# Nanobody design against Tail component

The target was Tail component, with the sequence: MDLVEQVYEALAKDTKLTELLADGKEGIRADLTSYSGRYPVLCYQVISDVPHLFGDDLELARRVTVQISVLTRNGSDAEIVVRVQKIMNSLGWTRESTNRIMDGKIRVTVIRFIVAEVEYE

Starting nanobody, numbered sequentially rather than by an antibody scheme: QVQLQESGGGLVQPGGSLRLSCAASGSTSSIAIMGWYRQAPGKQRELVAAISSIGNPIYADSVKGRFTISRDNAKNTVYLQMNSLKPEDTAVYYCTAFDILSDPRYWGQGTQVTVSS

A model of the two together, with the target as the first chain:
């Protein structure tokens, strides 16, 4: 199971998270182009997957960044954001950044998580 | 900011087994890779095994099939199960950890493993 599938499965199986989303686990989306527009909703994307050297004399690794966007309308996203961070941490992802964008009534909280996968070759 | 404490080294007969442990303490929230290196007298330090925070391992060719690395993220601890030990495995084994956010690498003090009849 690739990294993105693992992220999706972990988010989708967490009932505390899915109960906070308007469409439950169907509100955990790889994109929003066909989505009905009900809030709250999550979008997840791989935004970087690059080679990375760790340390002076070390293993080549892939540094993978996943962005999770929490979209809410008329309300706080705090519970959703905390839950997402907990789930991603338990999978072994490190939070790199959190940014917030307000677009009229829509709050978009963008959370970036990073992980390294070791590669010998 | 991170301290690594190794344990489990010692003297063992050829064909025997040892289990090394390394616990990380301090600012451990962004440790992405933990692993083991070894250095025998007169040789350069070499990678033995490493494991990501996701749990995906790699191994040096010389230890594949005999050694198993595992990681308990809740305890910030990495383990090396060493089976079918050979005299060639004699070395000081060093735990290492790598922080993905700030790029520092940490080393333990080392634990001696001696495989001898």
């Amino acid at each position: 199971m690739d990294l993105v599938e693992q992220v999706y499965e972990a988010l989708a199986k967490d009932t505390k998270l899915t109960e906070l989303l308007a469409d439950g686990k169907e509100g955990i989306r790889a994109d929003l182009t066909s989505y009905s527009g009900r809030y709250p909703v999550l979008c997840y994307q791989v935004i970087s997957d690059v080679p990375h050297l760790f340390g002076d004399d070390l293993e080549l690794a892939r540094r993978v960044t996943v962005q999770i966007s929490v979209l809410t309308r008329n309300g706080s996203d705090a519970e959703i954001v905390v839950r997402v961070q907990k789930i991603m941490n338990s999978l072994g992802w490190t939070r790199e950044s959190t940014n917030r964008i307000m677009d009229g009534k829509i709050r978009v909280t963008v959370i970036r998580f990073i992980v390294a996968e070791v590669e010998y070759e | 900011q991170v301290q690594l404490q190794e344990s489990g080294g010692g003297l063992v007969q050829p064909g025997g087994s040892l289990r090394l442990s390394c616990a990380a303490s301090g600012s451990t929230s962004s440790i992405a890779i933990m692993g083991w290196y070894r250095q025998a007298p007169g040789k350069q330090r070499e990678l033995v095994a490493a494991i990501s925070s996701i749990g995906n391992p790699i191994y040096a060719d010389s230890v594949k099939g005999r050694f198993t690395i595992s990681r308990d993220n809740a305890k910030n601890t990495v383990y090396l199960q060493m089976n079918s030990l050979k005299p060639e495995d004699t070395a000081v084994y060093y735990c290492t950890a790598f922080d993905i956010l700030s790029d520092p690498r940490y080393w333990g003090q080392g634990t001696q493993v001696t495989v001898s009849s």

All structures and binding effects described here were computed, not measured.

## CDR3 and its neighbours at the interface

The first variant combined Ile58Tyr in CDR2 with Phe98Tyr in CDR3, and predicted binding was about the same. Tyr58 lay against target Val118 and Tyr120, as isoleucine had, while Tyr98 kept target Phe54 but left Gly55. Binder Leu47 also lost target Tyr120, and binder Arg105 lost target Leu58, at no evident net cost. The starting design remained the parent sequence, which was replaced only when a variant improved on it.

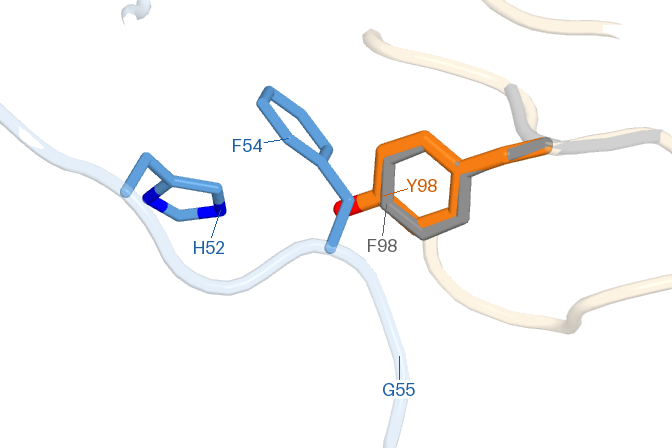
Phe98Tyr, with the old side chain in gray, the new one in orange, and target His52, Phe54 and Gly55 in blue. In every panel, a dashed line is a polar contact in that particular model; a bond that most other predictions lack is treated as absent in the text.

Ile100Met, in CDR3, was predicted to diminish binding. Isoleucine had covered a largely nonpolar patch formed by target Phe54, Thr94, Ile114, Val115 and Ala116. Methionine held only Ile114 and Val115, and binder Leu101 came away from target Thr94. A long, flexible side chain probably fitted this surface less well than a compact, branched one.

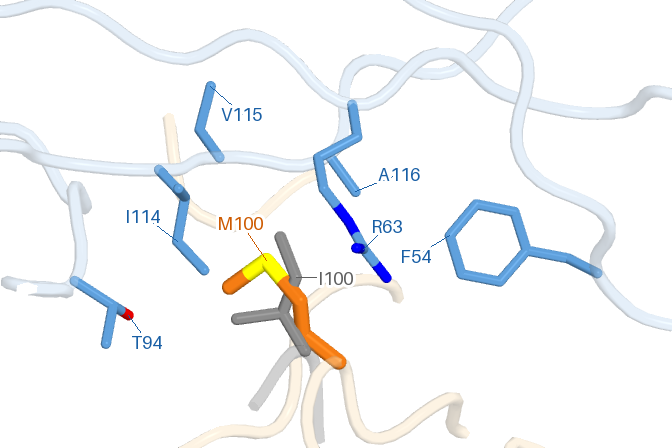
Ile100Met among target Phe54, Arg63, Thr94, Ile114, Val115 and Ala116.

Phe98Leu left predicted affinity essentially unchanged and was not kept. Leucine still met target Phe54, though it no longer reached Gly55. This suggested that nonpolar contact with Phe54 did not require an aromatic ring on the binder.

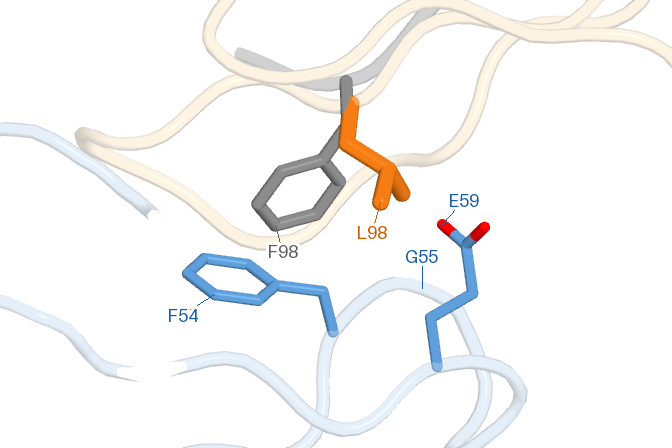
Phe98Leu near target Phe54, Gly55 and Glu59.

With Ala32Lys in CDR1 and Ile100Met together, the modelled interface deteriorated sharply. Binder Ala32 had only grazed target Ala116, and the variant could not be placed reliably, so its contacts were unknown. Because Ile100Met alone had done less harm, the long, charged lysine probably added to the damage, although it was never tested by itself.

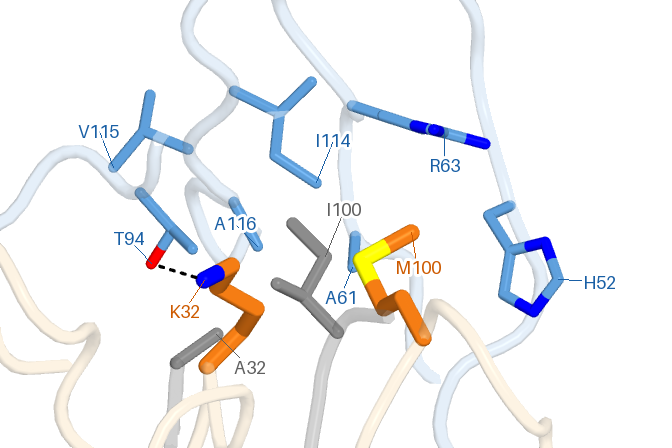
Ile100Met and Ala32Lys, with target residues including His52, Arg63, Ile114 and Ala116.

Ile100Val made little difference to predicted binding, and the parent sequence stayed. Valine touched target Arg63 and Ile114, a smaller footprint than that of isoleucine. Meanwhile, binder Ala32 and Phe98 settled against target Ala116, and binder Ile33 reached target Glu117. Valine shares isoleucine's branch at the β-carbon, and its smaller size may have let these neighbours move in and compensate.

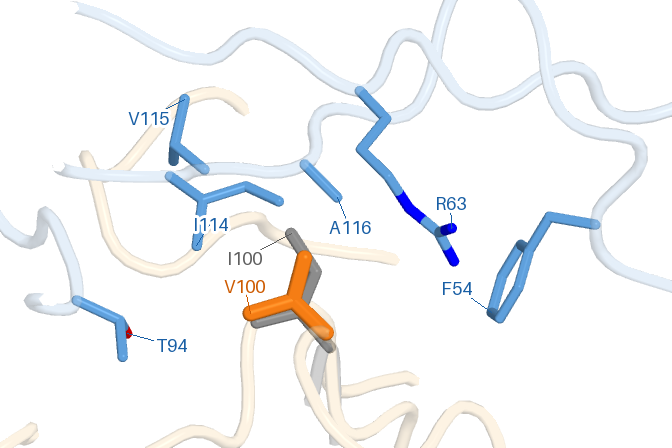
Ile100Val beside target Phe54, Arg63, Thr94 and Ile114 to Ala116.

## CDR2 and CDR3 along the target strands

Pairing Ile54Val in CDR2 with Phe98Tyr gave about the same predicted affinity, so neither was carried forward. Val54 retained target Leu3, Gly92 and Val115 and exchanged Glu117 for Trp93. Tyr98 stayed on target Phe54 and formed a hydrogen bond to His52. That bond brought the pair no net gain, perhaps because polar groups must give up water to bond with each other.

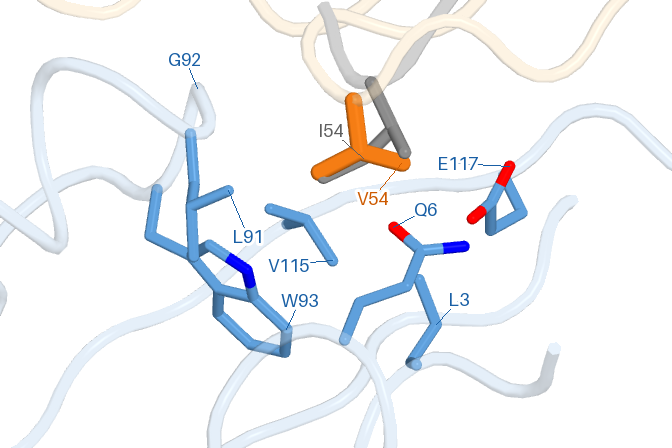
Ile54Val with target residues including Leu3, Gly92, Trp93, Val115 and Glu117.

Predicted binding was weaker with Ile100Leu. Leucine kept target Ile114, Val115 and Ala116 and gained Arg63, but lost Phe54 and Thr94, and binder Leu101 again parted from target Thr94. Since leucine and isoleucine are isomers, the result pointed to shape, particularly the position of the branch, more than to size.

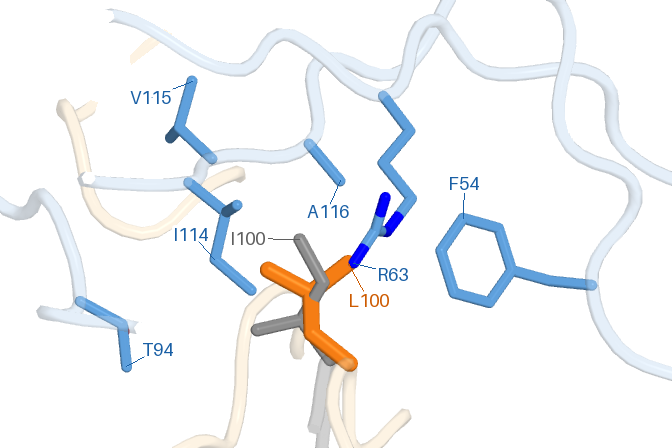
Ile100Leu among target Phe54, Arg63, Thr94 and Ile114 to Ala116.

The CDR2 mutations Ile54Val and Tyr59Ile together had no appreciable effect on predicted binding and were not retained. Val54 stayed against target Leu3, Gly92 and Val115 while losing Glu117, and binder residue 59 merely brushed target Tyr120 before and after. The site around binder residue 54 again appeared to accept a slightly smaller nonpolar side chain.

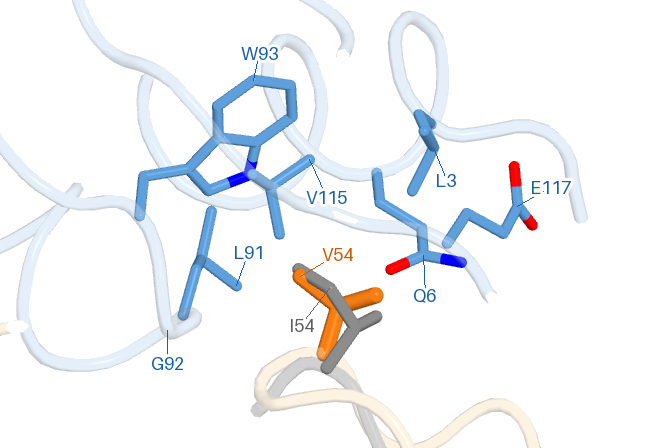
Ile54Val near target Leu3, Gln6, Leu91, Gly92, Trp93, Val115 and Glu117.

Ile100Arg made predicted affinity far lower. No dependable arrangement of the complex emerged, so there were no new contacts to compare. Arginine probably suited the site poorly, bringing a long, positively charged side chain to nonpolar target Ile114, Val115 and Ala116, close to the like charge of target Arg63.

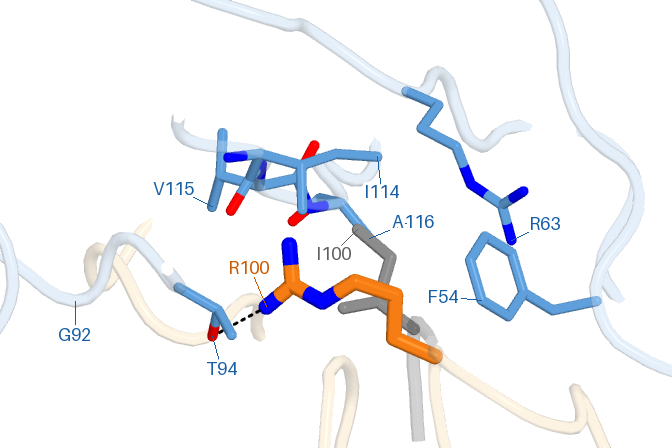
Ile100Arg with target residues including Phe54, Arg63, Thr94 and Ile114.

The modelled interface deteriorated when Ser53Gly and Ile54Leu were combined in CDR2. Ser53 had rested on target Gly92 and hydrogen-bonded to its backbone, whereas glycine only skimmed target Leu91, Gly92 and Ala116. Leu54 kept target Leu3, Val115 and Glu117 but traded Gly92 for Trp93. The looser hold on Gly92 was a plausible cause, though the two mutations could not be judged separately.

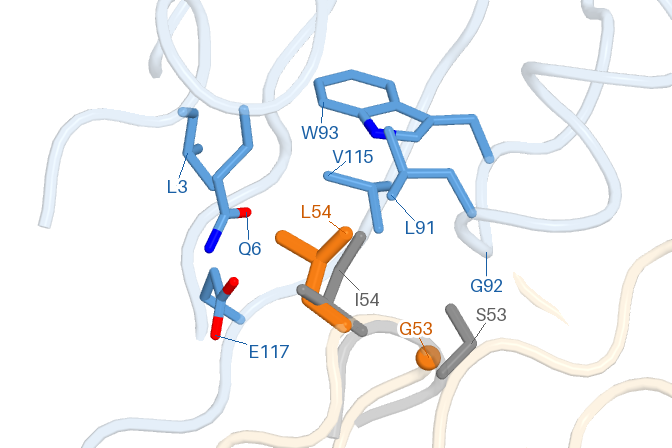
Ile54Leu and Ser53Gly, with target residues including Leu3, Leu91, Gly92 and Trp93.

Leu101Ile, in CDR3, was predicted to bind about as well as the parent sequence and did not replace it. Isoleucine preserved the contact with target Thr94 and added Ile114. Branching seemed to matter less here than at binder position 100, and the added contact gave no clear benefit.

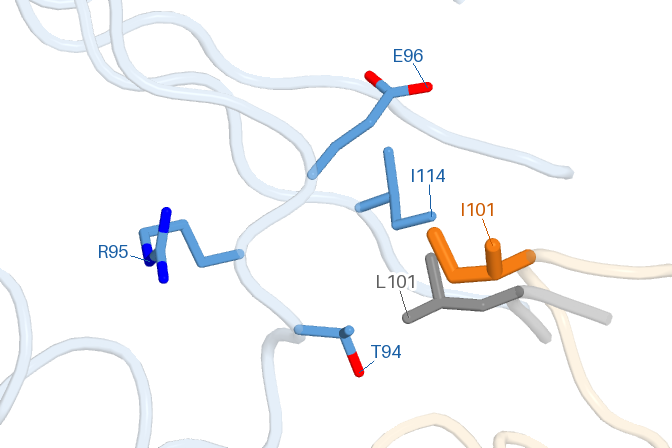
Leu101Ile beside target Thr94, Arg95, Glu96 and Ile114.

A variant carrying Ala50Gly in CDR2 and Ile100Thr had lower predicted affinity. Glycine lost alanine's faint contact with target Glu59 and Val118. Thr100 made a backbone hydrogen bond to target Arg63, but of the original patch it held only Ile114. Threonine resembles the tolerated valine in shape, so its polarity may have been unfavorable, although Ala50Gly could also have been responsible.

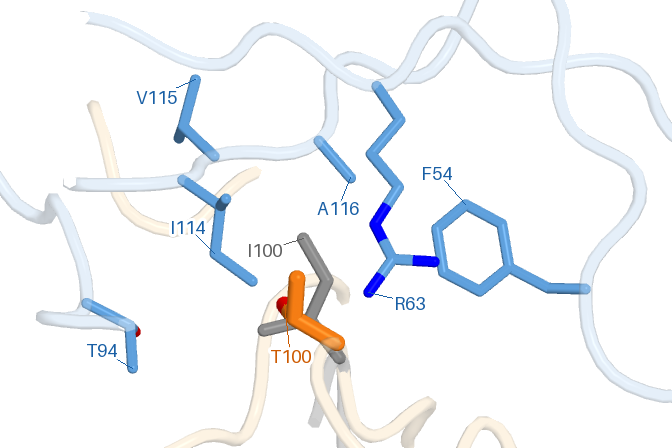
Ile100Thr among target Phe54, Arg63, Thr94 and Ile114 to Ala116.

Gly55Leu and Pro57Thr, both in CDR2, were together predicted to boost binding, and this variant became the parent sequence. Binder residue 55 had no lasting target contact in either form, while Thr57 lightly brushed target Tyr120 as well as the Val118 that proline had grazed. Between them, binder Asn56 switched its hydrogen bond from target Glu117 to the backbone of Val118.

Glycine and proline strongly influence backbone geometry, so replacing them may have reshaped the loop, though neither mutation could be credited alone. Binder Arg105 lost target Leu58, as it had in many neutral and unfavorable variants, so that contact said little about outcome.

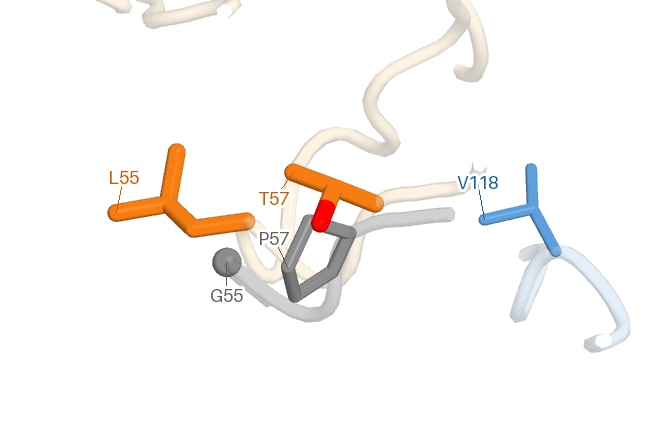
Pro57Thr and Gly55Leu shown with target Val118.

## The CDR3 and CDR1 loops

On the new parent sequence, Ile100Leu again weakened predicted binding. Here isoleucine contacted target Arg63, Thr94, Ile114, Val115 and Ala116, and leucine gave up Thr94 and Ala116 while gaining Phe54. Both leucine variants lost Thr94, but so had the tolerated valine. A preference for a nonpolar, β-branched side chain therefore fitted the series better than a need for that contact.

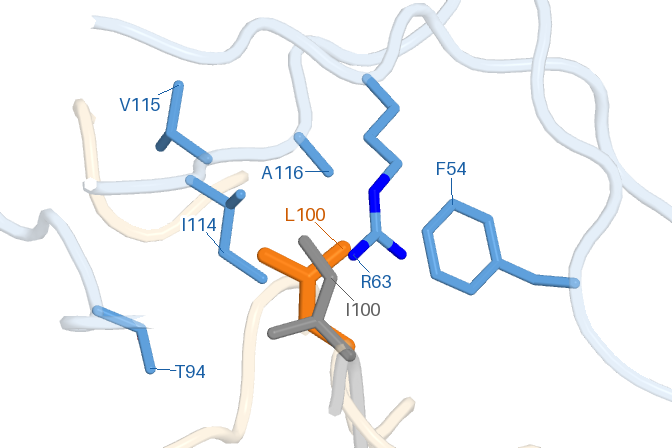
Ile100Leu with target Phe54, Arg63, Thr94 and Ile114 to Ala116.

Ile33Gln, in CDR1, was predicted to diminish binding greatly. Isoleucine had nestled against target Phe54, Ala116 and Val118, whereas the glutamine variant had no trustworthy placement on the target. A likely reason was that these nonpolar side chains offered a buried amide no hydrogen-bond partners.

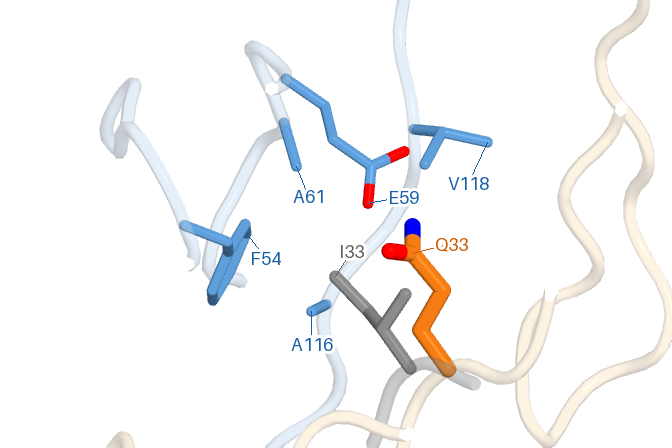
Ile33Gln near target Phe54, Glu59, Ala61, Ala116 and Val118.

Predicted affinity held level with Phe98His, which was not adopted. Histidine leaned on target Phe54 as phenylalanine had, and binder Arg105 gained a salt bridge to target Asp57 without overall benefit. Position 98 thus appeared to accept a more polar ring as well as tyrosine and leucine.

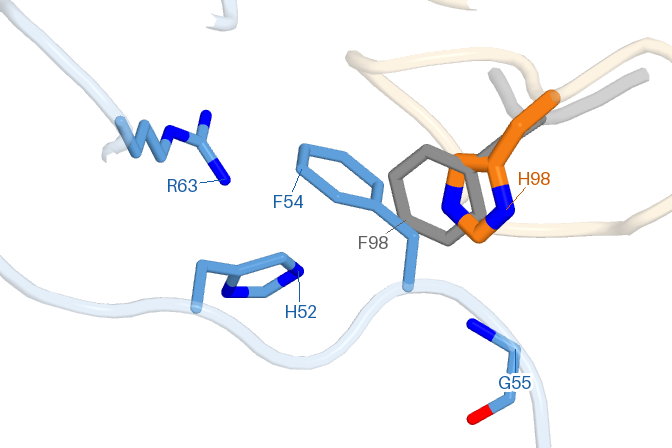
Phe98His beside target His52, Phe54, Gly55 and Arg63.

With Pro104Arg in CDR3, the modelled interface improved, and the mutation joined the parent sequence. Neither proline nor arginine made persistent contact with the target, so the contacts did not explain the gain. Removing proline may have freed the loop backbone, or the positive charge may have complemented the acidic target at a distance.

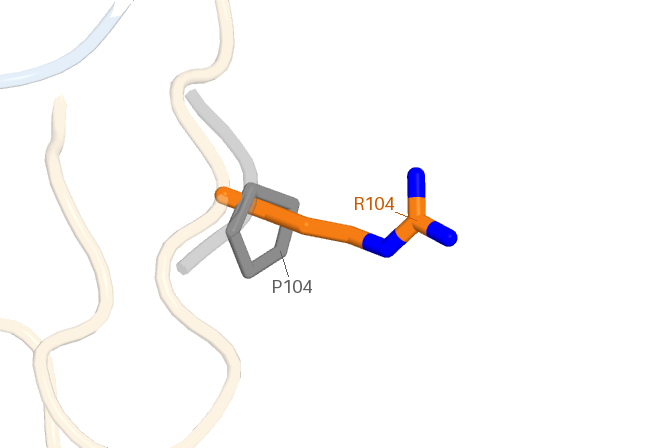
Pro104Arg, with no target residue close enough to be drawn.

Ala32Pro, in CDR1, gave much weaker predicted binding. Like alanine, proline made only glancing contact with target Ala116. Elsewhere, binder Ser52 gained a hydrogen bond to the backbone of target Ala116, while binder Ile54 lost target Gly92 and binder Ile100 lost target Val115. These modest shifts did not readily account for so large an effect, but proline may have strained the backbone next to binder Ile33.

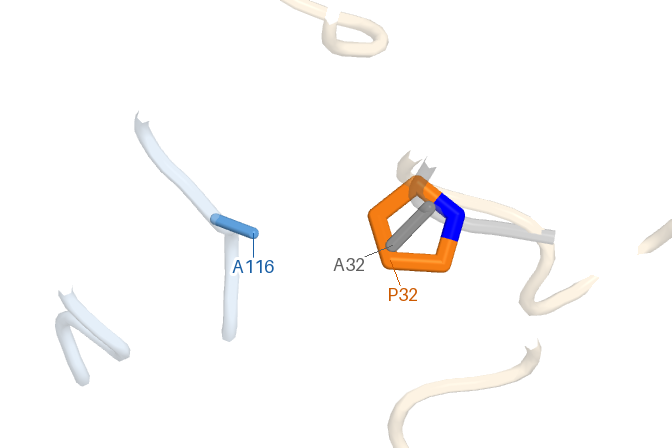
Ala32Pro next to target Ala116.

## The whole interface

The best design carried Gly55Leu, Pro57Thr and Pro104Arg. Its predicted binding was far stronger than that of the starting nanobody, and its interface was modelled with moderate confidence.

Its sequence was: QVQLQESGGGLVQPGGSLRLSCAASGSTSSIAIMGWYRQAPGKQRELVAAISSILNTIYADSVKGRFTISRDNAKNTVYLQMNSLKPEDTAVYYCTAFDILSDRRYWGQGTQVTVSS

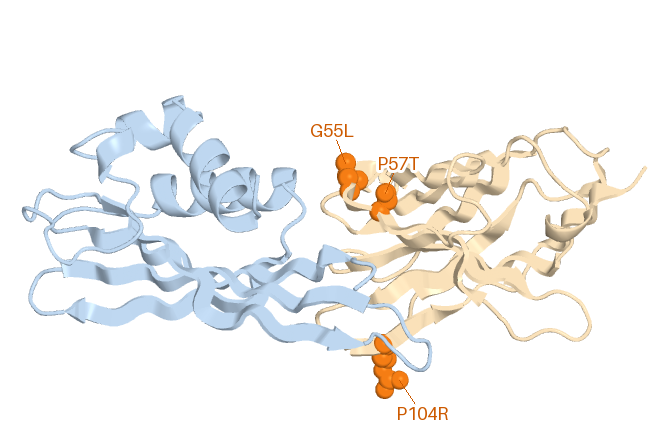
The final complex, with the target in pale blue, the binder in pale orange and side chains that differ from the start as orange spheres.

The predictions favored a binder that laid compact nonpolar side chains on target Phe54 and the strand from Ile114 to Val118. Binder Ile33 and Ile100 appeared to carry this core, and valine was the only tolerated replacement tried at position 100. In CDR2, the favored design kept Ser53 bonded to the backbone of target Gly92, Ile54 against target Gly92, Val115 and Glu117, Asn56 bonded to the backbone of target Val118, and Ile58 along target Val118 to Tyr120.

Polar contacts accompanied this core, though none of the following was tested by mutation. Binder Arg45 and Arg105 formed salt bridges with target Asp57 and Glu59, respectively, and binder Asp103 hydrogen-bonded to target His52. Other binder positions were permissive: 98 accepted several side chains able to reach target Phe54, 101 accepted isoleucine, and 54 accepted valine in paired mutations.

The predicted gains came from loop positions with little or no target contact, namely Leu55 with Thr57, and Arg104. The predictions disfavored glutamine at 33, methionine, leucine or arginine at 100, and proline or probably lysine at 32. They also went against Ser53Gly with Ile54Leu and Ala50Gly with Ile100Thr. Overall, they favored keeping a small Ala32 and the branched nonpolar core while varying the loop residues around them.